Mutating a minibinder against a Rap1a immunity protein

The target is a Rap1a immunity protein domain-containing protein from Hyphomicrobiales.

Target sequence: MLQVKTLALASLIALSATQGYAQSQPEPSPQMAEFFAFDREAQEAFIGNGINMIGVVASQTASDIARCMNSWYSADSESQREKHAEIIDAMRRLPQYQPAAIVLAVVEKHCGKFERDE

Starting binder: QKGKKNSKEKKLKELEKVLKQFNKFQIKVIRRKADKGKDDKVSDEEKEEELKEFLKIAKKFIEVIKKN

The two are predicted to dock like this:
Amino acid sequence: MLQVKTLALASLIALSATQGYAQSQPEPSPQMAEFFAFDREAQEAFIGNGINMIGVVASQTASDIARCMNSWYSADSESQREKHAEIIDAMRRLPQYQPAAIVLAVVEKHCGKFERDE
Amino acid sequence: QKGKKNSKEKKLKELEKVLKQFNKFQIKVIRRKADKGKDDKVSDEEKEEELKEFLKIAKKFIEVIKKN
Repeated sequence: MLQVKTLALASLIALSATQGYAQSQPEPSPQMAEFFAFDREAQEAFIGNGINMIGVVASQTASDIARCMNSWYSADSESQREKHAEIIDAMRRLPQYQPAAIVLAVVEKHCGKFERDE
Repeated sequence: QKGKKNSKEKKLKELEKVLKQFNKFQIKVIRRKADKGKDDKVSDEEKEEELKEFLKIAKKFIEVIKKN
């Protein structure tokens, strides 16, 4: 008989370790809480439209950023889903910000920052 | 130094305002699609209105970027 007695100890240890980490997360902004309530398809549509908006802005203000965005956010659906996943992961790490602000931050990380006066 | 700090704060506030408008617009568009169940139920007039609002927000974003 292959009766295994491996189940009791591992289950009990896992229950104790997780309760403390929720306290270190910042509270989501109202806009981010609403974003997280959407299903994945809606979240990805939001992000795609956000990248498209930034692309329009870049085409009028910073052609080098626009060229980078065309290469970075190509028309390949699998590649786009990878970019959406990166942005969603960033939103989970920074839930206190607005969703569109995180989309912009990730675009700027990859393609360069829009000029701002300083 | 105060002039630079005030200008930076004003520009960040304007960008935040544009991003809030974009978030609000996008949530409205996504909820409309979910309520109707299909994109093809959105009328041509509603699609044109959405494009106009998208371009209006893009113009505001451009203005924030190009300011001085």

All structures and binding changes here come from computation, not lab measurement.

1. Leu15→Arg replaces a leucine in the binder's first helix that rests against target Arg116. Introduced into the starting design, it produces a predicted gain in binding. The arginine lies along target Leu104 and forms a salt bridge with Glu108, so a long, positive side chain probably suits this partly acidic patch. This design becomes the incumbent.

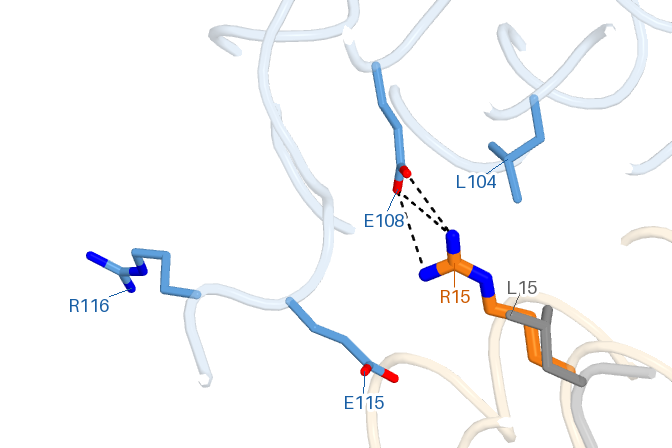
Leu15→Arg near target Leu104, Glu108, Glu115 and Arg116, with the old side chain gray, the new one orange and target residues blue. The close-ups each come from a single predicted structure, whose polar contacts are dashed; the text follows the consensus of the predictions, so the two can differ.

2. Lys20→Ser and Ile30→Leu alter first-helix residues that respectively graze target Gln31 and Gln98 and sit against Phe38, Ala42 and Phe46. The modeled pair appears to enhance binding. Ser20 only brushes target Gln98 and Leu30 keeps the same partners, so the contacts don't explain the gain. Both are carried forward.

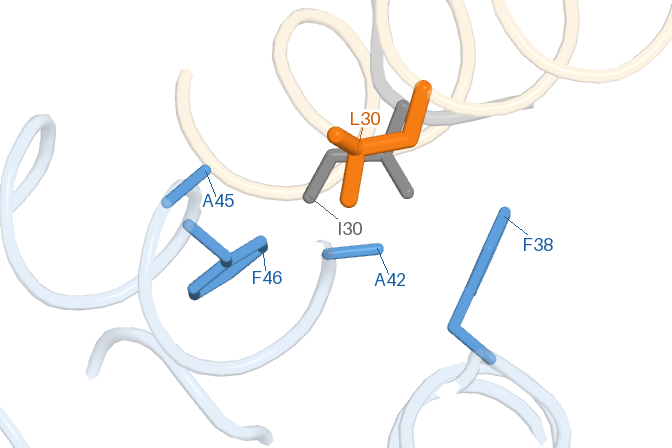
Ile30→Leu beside target Phe38, Ala42 and Phe46.

3. Next come Lys8→Tyr, Leu12→Ala, Glu16→Leu and Phe54→Trp. Lys8 and Leu12 have no stable contacts, Glu16's backbone hydrogen-bonds to target Gln98, and second-helix Phe54 meets target Asn52 and Met53. The computed binding call is a loss. The backbone bond survives and Trp54 also reaches target Val56, so the contacts reveal no culprit. The incumbent stays.

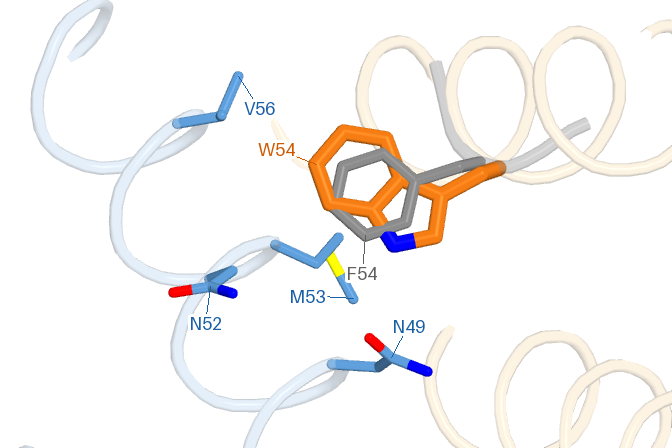
Phe54→Trp beside target Asn52, Met53 and Val56.

4. This design combines Lys8→Tyr, Leu19→His, Ser20→Thr and Asn23→His. Leu19 covers target Ala100, Ala101 and Leu104, while Asn23 touches Phe46 and Pro99 and hydrogen-bonds to Ala100's backbone. With these four, predicted binding holds steady. His19 keeps leucine's partners, Thr20 bonds to target Gln98, and His23 trades the Ala100 bond for one to Glu34. Gains and losses may cancel, and nothing is kept.

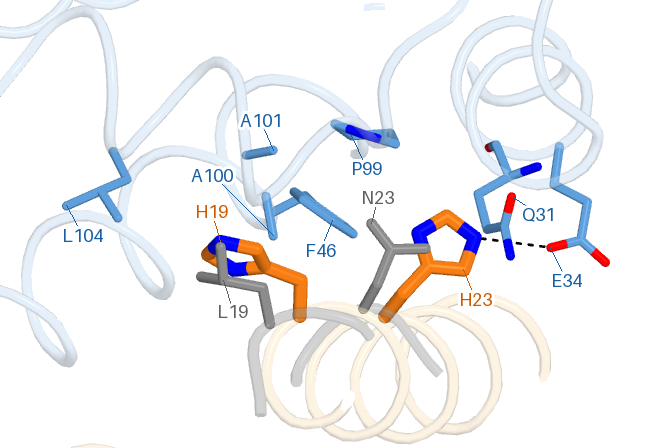
Asn23→His and Leu19→His near target Glu34, Phe46, Ala100 and Leu104.

5. Phe61→Met changes a second-helix residue lying on target Met53 and Val57. The modeled association seems to hold. Methionine retains only Val57, suggesting this spot needs no aromatic ring. The incumbent is unchanged.

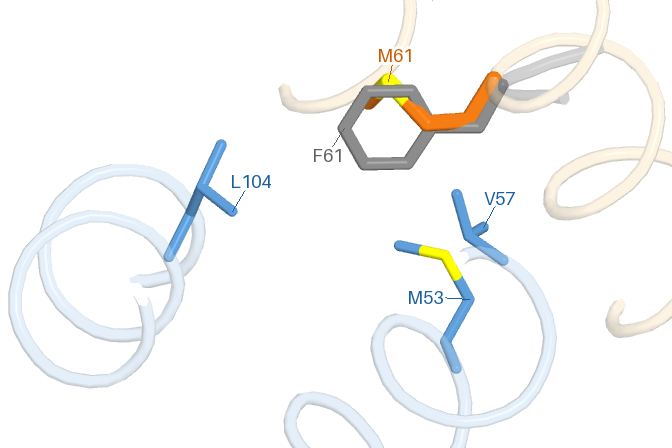
Phe61→Met near target Met53, Val57 and Leu104.

6. Asn23→Gln comes with Phe61→Ser, Ile65→Ala and Lys66→Met. Asn23 holds target Ala100's backbone, Phe61 covers Met53 and Val57, Ile65 meets Thr61 and Phe114, and Lys66 touches Thr61. Introduced into the incumbent, they produce a large predicted loss. No reliable binding mode emerges. Shrinking two hydrophobic anchors at once is a plausible cause, though lengthening residue 23 could contribute.

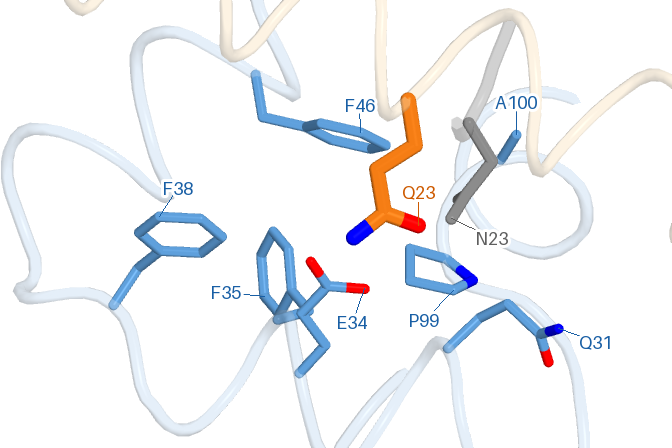
Asn23→Gln near target Phe46, Pro99 and Ala100.

7. The mutations here are Lys5→Glu, Arg15→Leu, Ser20→Val and Arg31→Lys. Lys5 has no lasting contact and Ser20 skims target Gln98, while Arg15 pairs with Glu108 and Glu115, and Arg31 with Glu34. The modeled set appears to impair binding severely. Lys31 keeps its salt bridge and Val20 leans on target Gln98, but Leu15 loses both bridges and returns to Arg116. Given design 1, that reversal is the leading suspect.

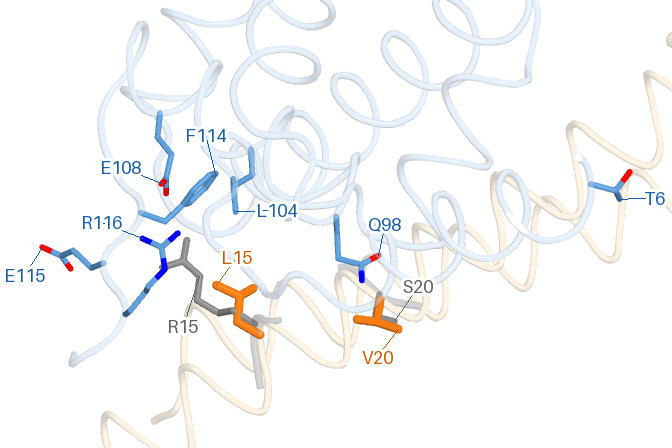
Arg15→Leu and Ser20→Val with target Gln98, Glu108, Glu115 and Arg116.

8. Leu12→Lys, Glu16→Asn, Ala58→Leu and Lys66→Arg go in together. Leu12 is clear of the target, Glu16 bonds to its Gln98, Ala58 touches its Met53 and Lys66 its Thr61. The predicted call is a loss. Asn16 loses contact, Arg66 hydrogen-bonds to target Gln60's backbone, and Leu58 meets Val56 instead. Binder Phe54 and Ile62 each lose a partner, so extra bulk between them may be unseating the second helix. The incumbent stands.

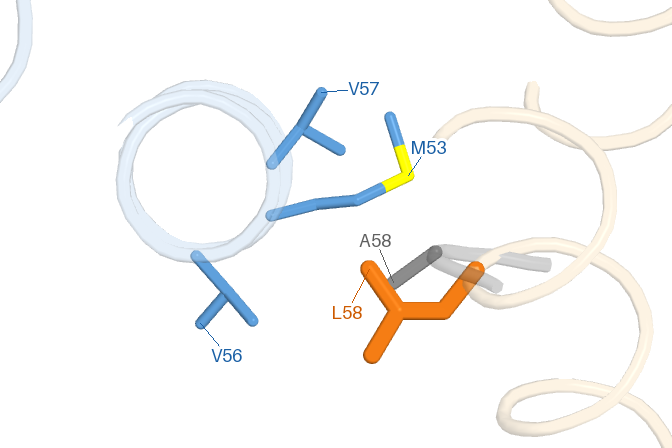
Ala58→Leu beside target Met53, Val56 and Val57.

9. Now take Lys8→Ala, Arg15→Glu, Asn23→Ile and Phe54→Tyr. Lys8 has no regular partner, Arg15 bridges target Glu108 and Glu115, Asn23 bonds to Ala100, and Phe54 rests on Asn52 and Met53. With these, predicted binding weakens sharply, and the binder cannot be placed confidently. Glu15 would face like charges, and Ile23's side chain cannot hydrogen-bond. Either could be responsible.

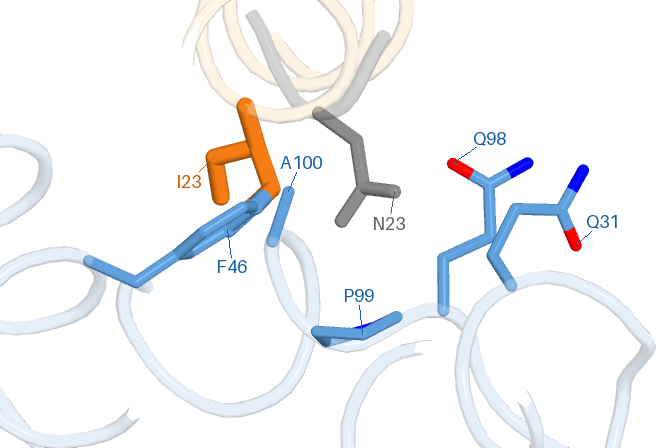
Asn23→Ile near target Phe46, Pro99 and Ala100.

10. Arg15→Tyr, Leu19→Lys, Leu30→Arg and Phe54→Ile change four interface residues. These contact, in order, the target's Glu108/Glu115 pair, its Ala100/Ala101/Leu104 patch, its Phe38/Ala42/Phe46 patch and its Asn52 and Met53. The modeled association seems to deteriorate badly, leaving no trustworthy arrangement. Removing the salt bridges while putting charges on two nonpolar patches probably costs too much.

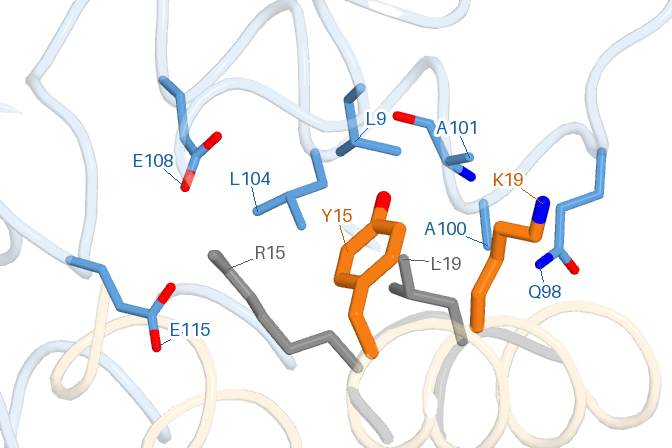
Arg15→Tyr and Leu19→Lys, overlaid on the incumbent's pose, near target Ala100, Leu104 and Glu108.

11. This design has Glu16→Asn, Asn23→Asp, Phe61→Met and Lys66→Arg. The old residues touch, respectively, target Gln98; Phe46, Pro99 and Ala100; Met53 and Val57; and Thr61. Introduced into the incumbent, the set produces a predicted gain. Asp23 keeps the bond to target Ala100's backbone and now also nestles against Gln31 and Ala100. Asn16 loses contact, Met61 holds target Val57, and Arg66 bonds to Gln60's backbone.

Aspartate is a strong acceptor for a backbone NH, which makes it a plausible contributor. Met61 alone was neutral, and Asn16 and Arg66 appeared in the weaker design 8, but nothing isolates Asp23. All four enter the new incumbent.

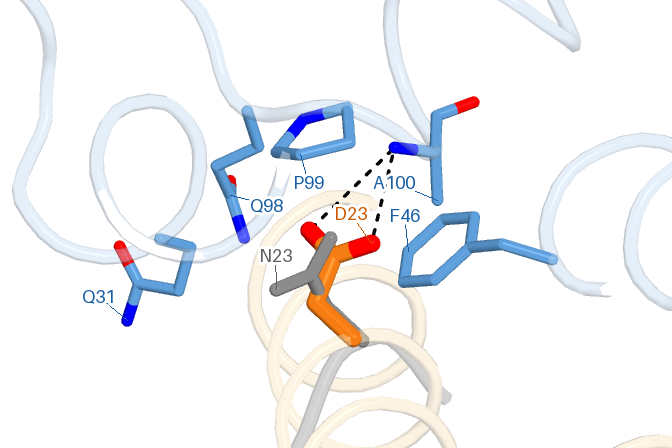
Asn23→Asp among target Gln31, Phe46, Pro99 and Ala100.

12. Lys11→Glu, Gln26→Trp, Phe54→His and Lys67→Glu follow. Lys11 pairs with target Glu118, Gln26 sits on Phe46 and hydrogen-bonds to Asn49, Phe54 meets Asn52 and Met53, and Lys67 is free. The modeled combination appears to impair binding greatly. Trp26 and His54 still touch the target, but the salt bridge and hydrogen bond are gone. Those losses may matter, as may adding negative charge to the binder when the target has acidic patches.

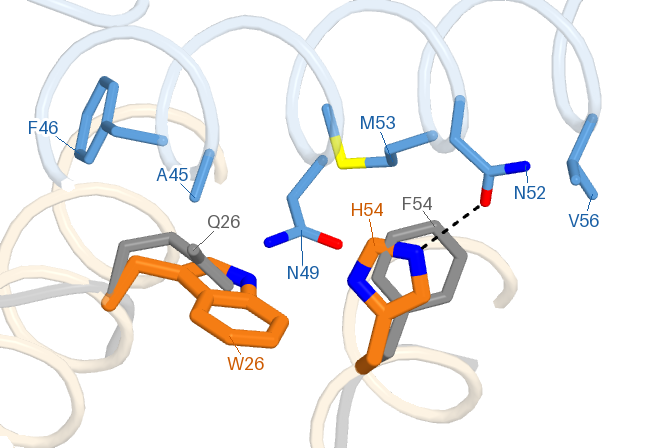
Phe54→His and Gln26→Trp near target Phe46, Asn49 and Met53.

13. Here the mutations are Phe22→Ala, Asp23→Asn, Ala58→Asp and Asn68→His. First-helix Phe22 covers target Asn49, Gly50 and Met53, and Asp23 holds Ala100. Ala58 grazes target Met53, Val56 and Val57, and terminal Asn68 skims Arg116 and Glu118. The computed call is a heavy loss, with no dependable docking. Asn23 worked in earlier incumbents, so losing the ring or placing Asp58 against hydrophobic residues seems likelier to blame.

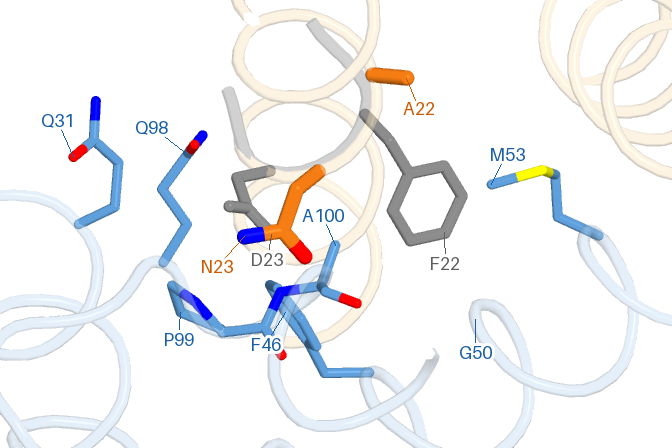
Asp23→Asn and Phe22→Ala, overlaid on the incumbent's pose, near target Gly50, Met53 and Ala100.

14. Ile65→Val trims a second-helix residue touching target Thr61 and Phe114. With it, predicted binding holds steady. Valine reaches both partners, so the missing carbon seems dispensable. The incumbent keeps isoleucine.

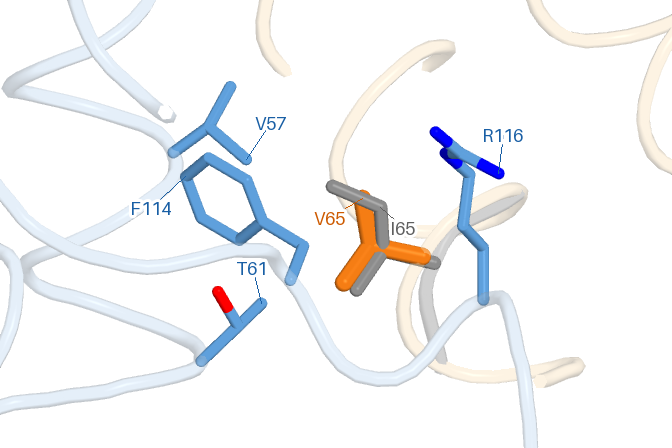
Ile65→Val beside target Thr61 and Phe114.

15. Ile65→Val returns, again beside target Thr61 and Phe114, with Arg31→Lys at a residue that pairs with target Glu34 and leans on Phe38. The modeled association seems to hold. Both replacements preserve those contacts, suggesting that either positive residue serves at 31. Neither is adopted.

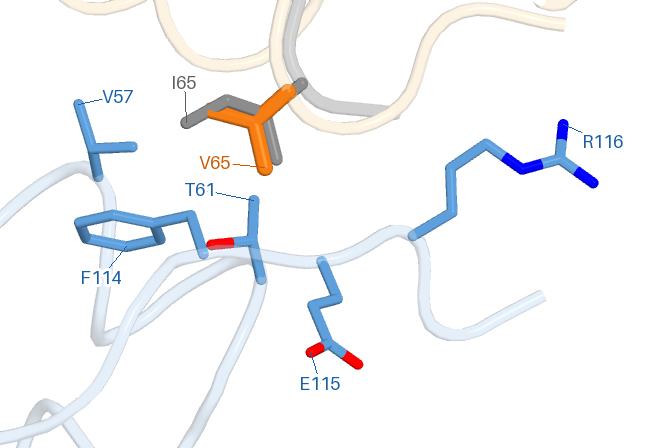
Ile65→Val near target Val57, Thr61 and Phe114.

16. Ile27→Met, Leu30→Met, Ile65→Tyr and Asn68→Thr are combined. Ile27 touches target Gln31, Glu34 and Phe38, Leu30 touches Phe38 and Phe46, Ile65 meets Thr61 and Phe114, and Asn68 is marginal. Introduced into the incumbent, they produce a predicted loss. The methionines rearrange the aromatic contacts, and Tyr65 reaches target Val57 and Leu104. Meanwhile binder Arg15 loses target Glu108, and Asp23 loses Gln31 and Phe46. The longer side chains may shift the binder off these anchors.

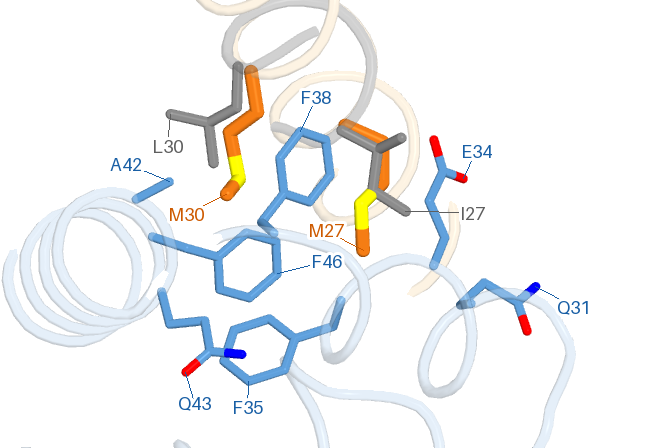
Ile27→Met and Leu30→Met near target Phe35, Phe38 and Phe46.

The best overall is design 11, carrying Leu15→Arg, Glu16→Asn, Lys20→Ser, Asn23→Asp, Ile30→Leu, Phe61→Met and Lys66→Arg. Its interface is modeled confidently, and its predicted binding is far better than the starting binder's.

Final sequence: QKGKKNSKEKKLKERNKVLSQFDKFQIKVLRRKADKGKDDKVSDEEKEEELKEFLKIAKKMIEVIRKN

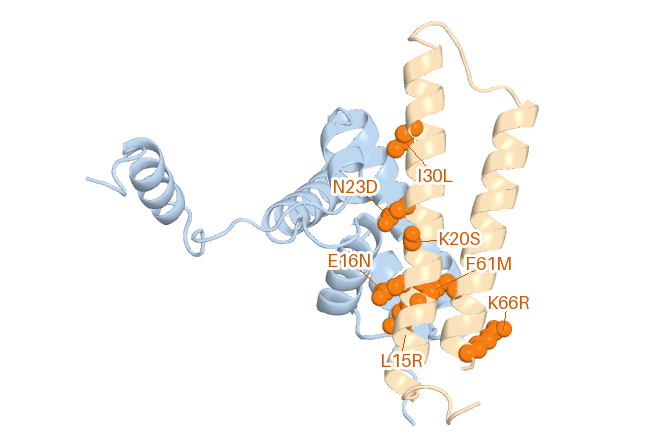
The final complex, with the target pale blue, the binder pale orange and mutated side chains as orange spheres.

On the binder's first helix, the predictions favor positive side chains facing the target's glutamates: Arg15 at Glu108, the only gain traced to a single mutation, Lys11 at Glu118, and Arg or Lys31 at Glu34. They favor a short hydrogen-bond acceptor at 23 for target Ala100's backbone, and Gln26 for target Asn49. Hydrophobic cover comes from Leu19 on target Ala100 and Ala101, Phe22 on Gly50 and Met53, and Ile27 and Leu30 around Phe38 and Phe46.

On the second helix, they favor Phe54 on target Met53, a small residue at 58, and hydrophobic residues at 61, 62 and 65 along target Val57, Thr61 and Phe114. Phe or Met serves at 61, and Ile or Val at 65.

The changes to avoid, inferred mostly from combined mutations, are removing the positive charge at 15, putting charges on nonpolar patches, cutting hydrophobic anchors down to Ala or Ser, and adding bulk merely to reach more target residues.